The site on this esterase/lipase family protein from Pseudomonadota poses a mixed chemical problem. Small nonpolar side chains lie among an arginine, an asparagine and serines on a largely helical surface, so a binder must cover greasy patches without leaving buried polar groups unpartnered. All structures and outcomes here come from computation, not experiment.

Target sequence: MTAIPKTRVLFVHGMGRSPLSGWPMLRQLKAAGFEVGCFGYFTSVESFSCIAERLARRIAEIAAQGEYILIGHSLGGVLIRAAVNSLPATVRLPAHVFLLGSPTRASRLAQRFGRNPVFRRLTGDCG

Starting nanobody: QVQLVESGGGLVRPGGSLRLSCAASGSDIIFYVMGWYRQAPGKQRELVARITPFGTTEYADSVKGRFTISRDNAKNAVYLQMNSLKPEDTAVYYCNALDRYLGDEDYWGQGTQVTVSS

In silico complex, binder last:
């Protein structure tokens, strides 16, 4: 008898934060039977496109293992939206996406990021 | 809600070039898969070119090597460079923004006419 696969959760932190910023929530999810993980990035050395592409590859790996959920905080939510929209048609979509402190519609977040000089420099192509 | 406005269409001779622009407002295009579609009279709208938030591109076979899609997230705009135009490229060209995550944020521009004729 094989173990039933746990639903995976991937947390993507916000700008200026670390993967540890989600730890209290992730501990509760782990205790509830989820398999939890974090995705880390550095906006100071990576472009937005590069981060989103790395995230999409991580999502595809997780999607191959079964059902999964994505949780994004602030910029992490933006990265999740970009990455999921870029996934090949063959990749399983997440069962749920939770956006913590991220706008649920692109216009509000884009307006905030469009005014941020650091964010505009981060929206270049992955190189 | 994102609004998309196309420009740059017109009449051009076979072998000529045009550059289409799509200006987005109301939302930042960084989230969207952006695309150009075209519809000739009496035909179904068809994909011409698509570009992901990463900058990865996809082209219809009929335009590969002749058309180039690009995006400028800072200017909130998408472009279609059309070279070596043929009469069969004659159509109304539409800009599209797609958010697969929500499935219901498929936005279209009003279209711009491209006519390739002698």
């Amino acid at each position: 008898m094989t173990a039933i696969p746990k639903t995976r959760v991937l947390f993507v932190h916000g700008m200026g934060r670390s993967p540890l910023s989600g730890w209290p929530m992730l501990r509760q999810l782990k205790a509830a039977g989820f398999e939890v993980g974090c995705f880390g990035y550095f906006t100071s050395v990576e472009s937005f496109s590069c981060i989103a592409e790395r995230l999409a590859r991580r999502i595809a790996e997780i999607a191959a293992q079964g059902e999964y959920i994505l949780i994004g905080h602030s910029l992490g939510g933006v990265l999740i939206r970009a990455a999921v929209n870029s996934l090949p048609a063959t990749v399983r979509l997440p069962a749920h996406v939770f956006l913590l402190g991220s706008p649920t519609r692109a216009s509000r977040l884009a307006q905030r990021f469009g005014r941020n000089p650091v964010f505009r420099r981060l929206t270049g192509d992955c190189g | 809600q994102v609004q998309l406005v196309e420009s740059g269409g017109g009449l051009v001779r076979p072998g000529g070039s045009l550059r289409l622009s799509c200006a987005a407002s109301g939302s930042d295009i960084i989230f969207y898969v952006m695309g150009w579609y075209r519809q000739a009279p009496g035909k179904q709208r068809e994909l011409v070119a698509r570009i992901t938030p990463f900058g990865t591109t996809e082209y219809a076979d009929s335009v590969k090597g002749r058309f180039t899609i690009s995006r400028d997230n800072a200017k909130n705009a998408v472009y279609l460079q059309m070279n070596s135009l043929k009469p069969e490229d004659t159509a109304v060209y539409y800009c599209n923004a797609l958010d697969r995550y929500l499935g219901d944020e498929d936005y279209w521009g009003q279209g711009t006419q491209v006519t390739v004729s002698s």

Numbering runs sequentially along each chain and follows no antibody scheme. Every edit is in the binder's loops (CDR1, CDR2 or CDR3) and is made on the baseline, the best design so far.

## Design 1: position 31

The edit p.Phe31Leu replaces a CDR1 ring that rests on target Val78 and Arg81. It is classified as affinity-neutral in prediction, and the baseline stays. Leucine keeps the Arg81 contact and a backbone hydrogen bond to target Asn85 but loses Val78, suggesting that the ring is dispensable.

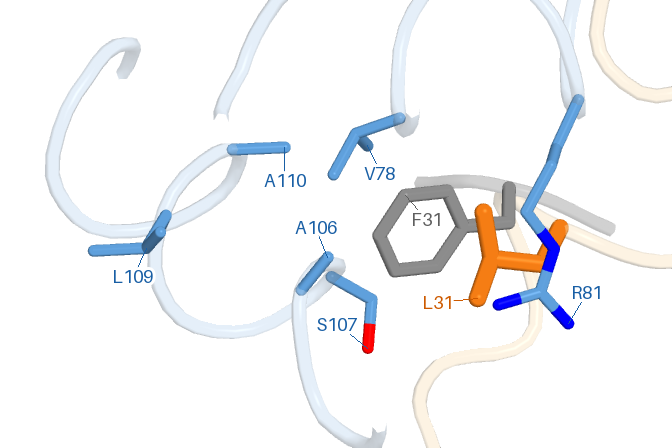
The edit p.Phe31Leu near target Val78 and Arg81, with the old side chain gray, the new orange and target residues blue. These views use one predicted model apiece and draw its polar contacts as dashes; the text follows the consensus of the predictions, so the two can differ.

## Design 2: positions 27, 31, 98 and 105

This design combines p.Ser27Ile, p.Phe31Arg, p.Leu98His and p.Glu105Tyr. Ser27 has no steady partner, Phe31 meets target Val78 and Arg81, Leu98 grazes target Asn85, and Glu105 forms a salt bridge with Arg81. Relative to the baseline, predicted binding falls, so the edits are dropped. The binder cannot be placed reliably. Plausibly, the positive Arg81 is poorly served by losing an acid and gaining a like charge.

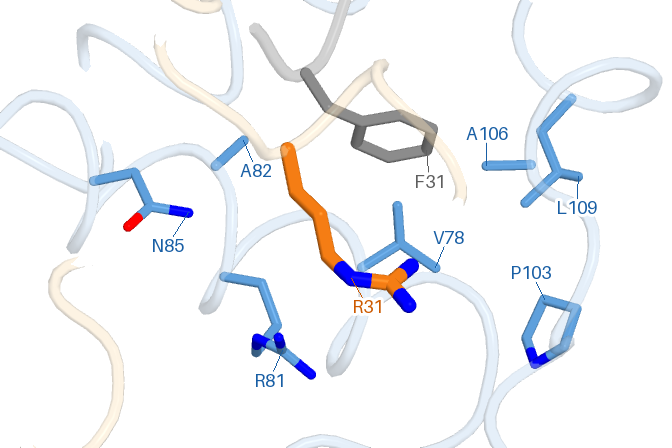
The edit p.Phe31Arg near target Val78, Arg81 and Asn85.

## Design 3: positions 98 and 100–102

CDR3 receives p.Leu98Gln, p.Arg100Lys, p.Tyr101Gln and p.Leu102Phe. Both leucines only brush the target, while Arg100 hydrogen-bonds to target Asn85 and the Leu87 backbone, and Tyr101 lies against target Arg81 and Val97. The edits are predicted to weaken binding and are discarded. No dependable arrangement emerges, though lysine may miss arginine's hydrogen bonds and glutamine offers less nonpolar surface than tyrosine.

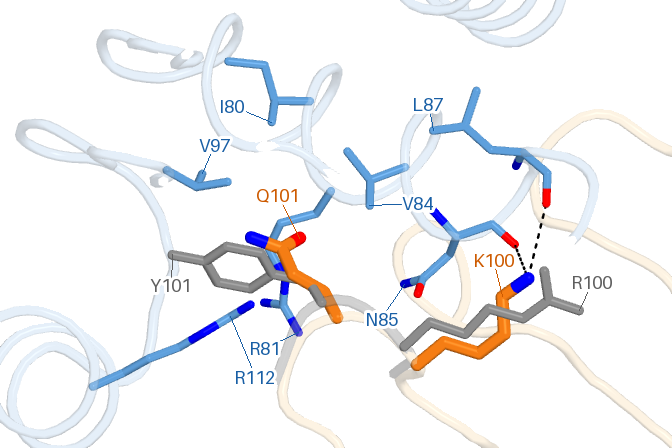
The edits p.Tyr101Gln and p.Arg100Lys near target Arg81, Asn85, Leu87 and Val97.

## Design 4: positions 28 and 53

Here p.Asp28Ser changes a residue skimming target Ser107 and Ala110, and p.Pro53Val changes a CDR2 residue seated on target Ala82 and Ser86. In their presence, modelled binding appears diminished, and the baseline stands. The new contacts are uncertain, but proline restricts the backbone, so its loss may loosen CDR2.

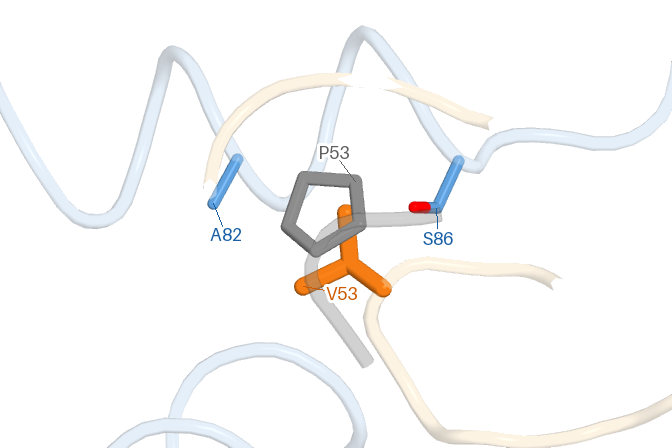
The edit p.Pro53Val beside target Ala82 and Ser86.

## Design 5: position 27

Alone, p.Ser27Lys adds a positive charge at a CDR1 position with no stable target contact. The computed outcome is negative for binding, so serine stays. The binder's placement becomes unclear, and the contacts do not explain why.

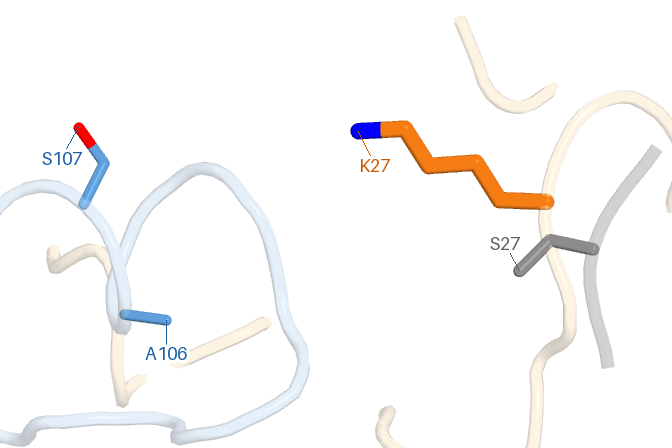
The edit p.Ser27Lys near target Ala106 and Ser107.

## Design 6: positions 33 and 101

The edits are p.Val33Asn and p.Tyr101Trp. Val33 in CDR1 leans on target Asn85, and Tyr101 on target Arg81 and Val97. The pair is classified as affinity-reducing in prediction and is set aside. Without a trustworthy geometry, one can only suspect that tryptophan is too bulky or asparagine too polar.

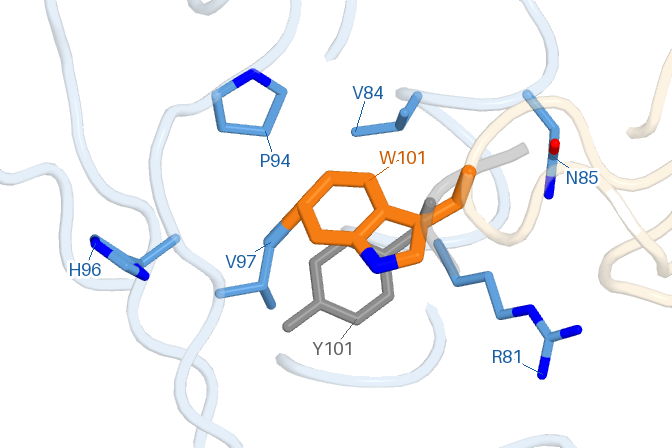
The edit p.Tyr101Trp near target Arg81, Val84 and Val97.

## Design 7: positions 32 and 101

With p.Tyr32Phe and p.Tyr101Asn, a tyrosine grazing target Asn85 loses its hydroxyl, and the one covering target Arg81 and Val97 loses its ring. Expected binding drops relative to the baseline, which is retained. The complex is poorly defined, but a short amide seems a poor partner for Val97.

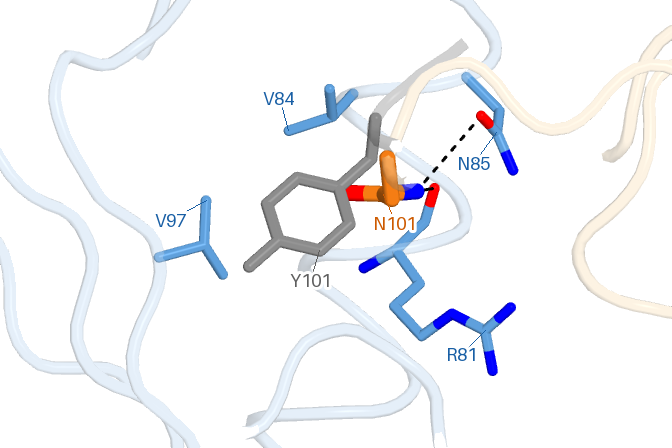
The edit p.Tyr101Asn near target Arg81, Val84 and Val97.

## Design 8: positions 54, 98, 99 and 102

Next come p.Phe54Asp, p.Leu98Gly, p.Asp99Val and p.Leu102Ala. Phe54 covers target Ala52, Glu53 and Ser86, Asp99 pairs with target Arg81 and hydrogen-bonds to Asn85, and the leucines make only glancing contact. The set is predicted to weaken binding and is not kept. Placement is unreliable; likely costs include the lost salt bridge and a new acid near the negative Glu53.

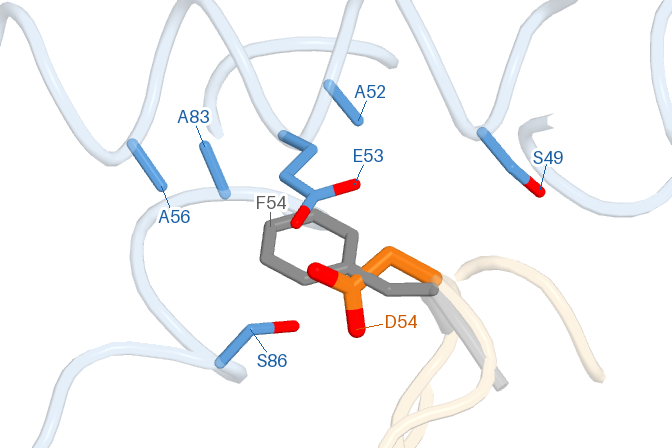
The edit p.Phe54Asp, laid onto the earlier design's pose, near target Ala52, Glu53 and Ser86.

## Design 9: position 106

The edit p.Asp106Asn neutralizes a CDR3 residue with no lasting target partner. In its presence, modelled binding appears unaffected, and the baseline is unchanged. Asparagine finds no partner either, and binder Phe31 slips off target Val78, apparently at little cost.

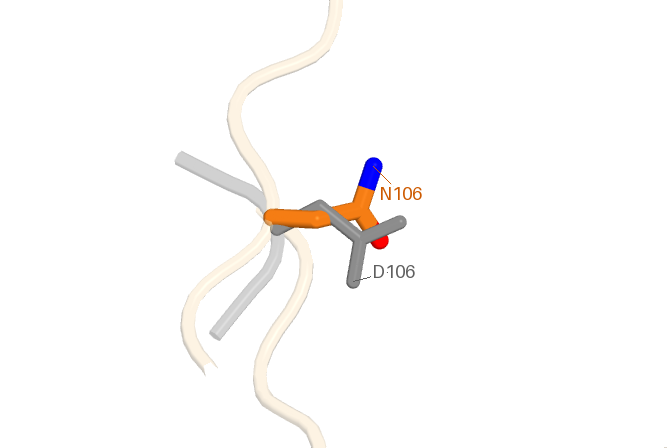
The edit p.Asp106Asn, with no target residue close enough to draw.

## Design 10: positions 32 and 99

This design pairs p.Tyr32Asp with p.Asp99Ser. Tyr32 only brushes target Asn85, whereas Asp99 bonds to both that residue and target Arg81. The computed outcome is negative for binding, and neither edit is kept. The new contacts cannot be trusted, but serine cannot form a salt bridge, which may contribute.

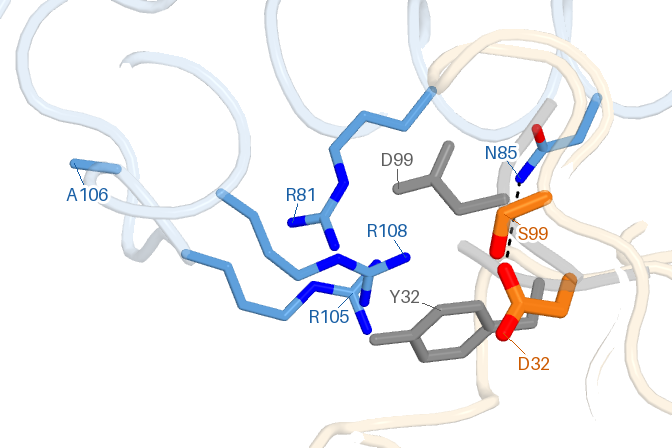
The edits p.Asp99Ser and p.Tyr32Asp near target Arg81 and Asn85.

## Design 11: position 54

The single edit p.Phe54Leu replaces the CDR2 ring lying on target Ala52, Glu53 and Ser86. It is classified as affinity-enhancing in prediction and becomes the baseline. Leucine keeps those contacts and adds a backbone hydrogen bond to Ser86, while binder Tyr101 gains contact with target Pro94. A smaller nonpolar side chain probably lets the loop settle closer to the helices.

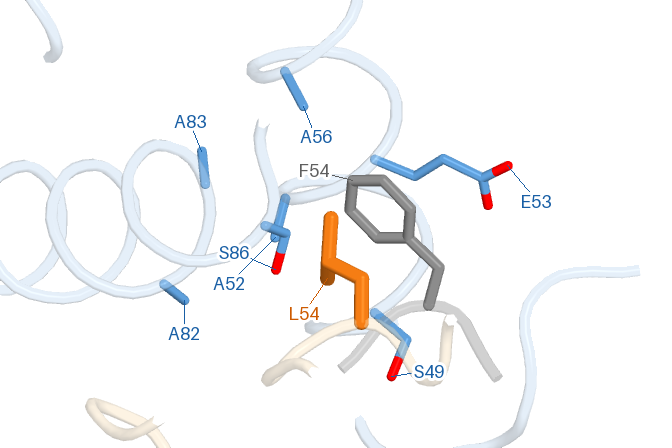
The edit p.Phe54Leu beside target Ala52, Glu53 and Ser86.

## Design 12: positions 33 and 101

Here p.Val33Ile accompanies p.Tyr101Val. Val33 touches target Asn85. Tyr101 now lies against target Val84, Leu93, Pro94 and Val97, and hydrogen-bonds to the Pro94 backbone. Relative to the baseline, predicted binding improves greatly, and both edits are carried forward.

The binder repositions: Ile33 still meets Asn85, Val101 sits against target Arg81, Val84 and Val97, and Leu54 reaches target Ser49. A compact side chain at 101 may allow better overall seating, although the two edits' effects cannot be separated.

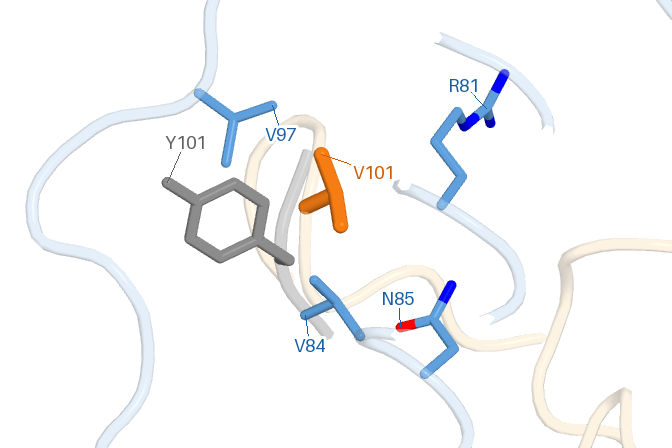
The edit p.Tyr101Val near target Arg81, Val84 and Val97, with the old binder laid onto the new pose.

## Design 13: positions 33 and 54

The edits p.Ile33Gln and p.Leu54Tyr alter the residue against target Asn85 and the one spanning target Ser49, Ala52, Glu53 and Ser86. They are predicted to weaken binding sharply and are rejected.

As the binder shifts, Gln33 only grazes target Asn85 and Leu87. Tyr54 touches target Ser49, Ala52 and Ala82 but gives up Glu53 and the Ser86 hydrogen bond. Binder Ile30 and Phe31 also lose target Phe48 and Ala82, respectively. Added bulk and polarity probably disturb a close fit.

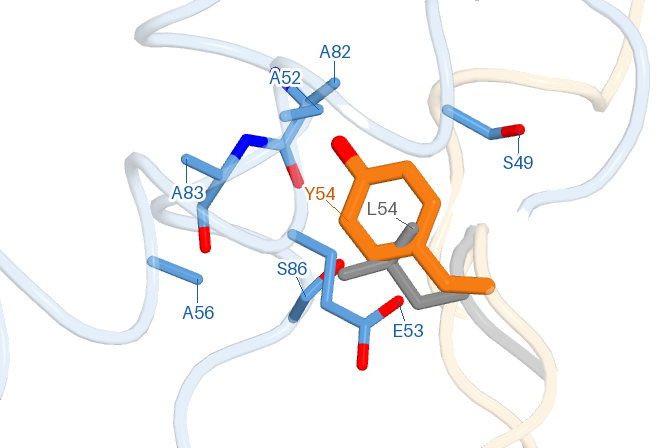
The edit p.Leu54Tyr near target Ser49, Ala52 and Ala82.

## Design 14: positions 28 and 98–100

This design makes p.Asp28Trp, p.Leu98Ile, p.Asp99Glu and p.Arg100Ser. Asp28 and Leu98 skim target Gly114 and Asn85, respectively. Asp99 bonds to target Arg81 and Asn85, and Arg100 to Asn85 and the backbones of target Val84 and Leu87. With these edits, modelled binding appears greatly diminished, so the baseline holds.

In the shifted complex, Trp28 and Ile98 have no steady partners, and Leu54 loses target Ser49. Glu99 preserves the acid's bonds, but Ser100 merely brushes Asn85. Losing arginine's hydrogen bonds is a likely cause, though it is not tested alone.

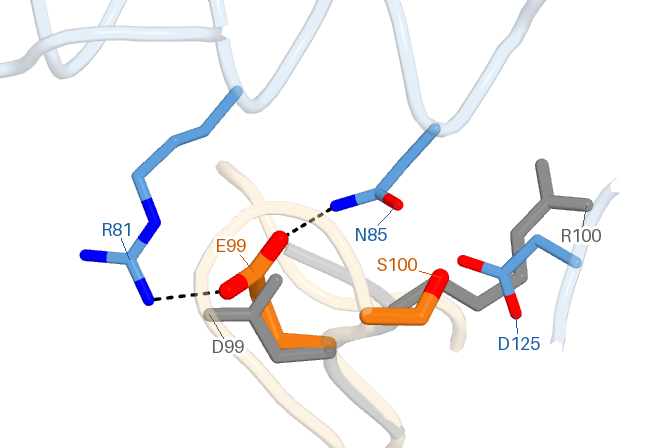
The edits p.Arg100Ser and p.Asp99Glu near target Arg81 and Asn85, with the old binder laid onto the new pose.

## Design 15: positions 30, 31, 98 and 104

The edits are p.Ile30Gln, p.Phe31Leu, p.Leu98Glu and p.Asp104Ile. Ile30 rests on target Phe48, and Phe31 on target Val78, Arg81 and Ala82. Leu98 grazes target Asn85, and Asp104 has no regular partner. The computed outcome is positive for binding, and all four edits join the baseline.

The binder shifts, and Gln30 leaves Phe48 to skim target Ala110. Leu31 keeps the ring's contacts and adds target Ala106, while Arg100 gains target Leu93. Glu98 still grazes Asn85, and Ile104 remains unengaged. Since p.Phe31Leu alone is neutral in design 1, the gain presumably depends on its companions or the changed baseline.

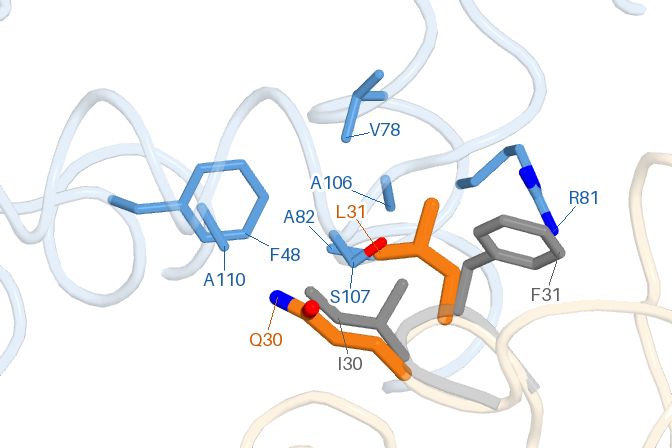
The edits p.Phe31Leu and p.Ile30Gln near target Phe48, Val78 and Ala106, with the old binder laid onto the new pose.

## What the predictions favor

Design 15 is the best overall, with a confidently modelled interface and far better predicted binding than the start. It carries p.Ile30Gln, p.Phe31Leu, p.Val33Ile, p.Phe54Leu, p.Leu98Glu, p.Tyr101Val and p.Asp104Ile.

Final sequence: QVQLVESGGGLVRPGGSLRLSCAASGSDIQLYIMGWYRQAPGKQRELVARITPLGTTEYADSVKGRFTISRDNAKNAVYLQMNSLKPEDTAVYYCNAEDRVLGIEDYWGQGTQVTVSS

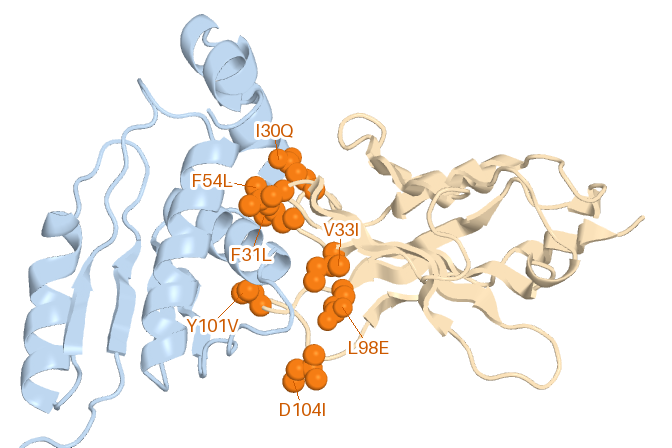
The final complex, with the target pale blue, the binder pale orange and side chains that differ from the start as orange spheres.

The predictions favor a binder organized around target Arg81 and Asn85. An acid at binder position 99 engages both, and arginine at 100 hydrogen-bonds to the neighboring target backbone. Around this polar core, aliphatic binder residues fit well: Leu31, Ile33, Pro53, Leu54 and Val101. Of the retained edits, only p.Phe54Leu shows a benefit in isolation.

The predictions disfavor designs that remove the acid at 99, the arginine at 100 or the proline at 53, put amides at 33 or 101, enlarge 101 to tryptophan, or place aspartate or tyrosine at 54, although these warnings all come from combined edits. Lysine at 27 is disfavored on its own, so even a position without steady contacts deserves care.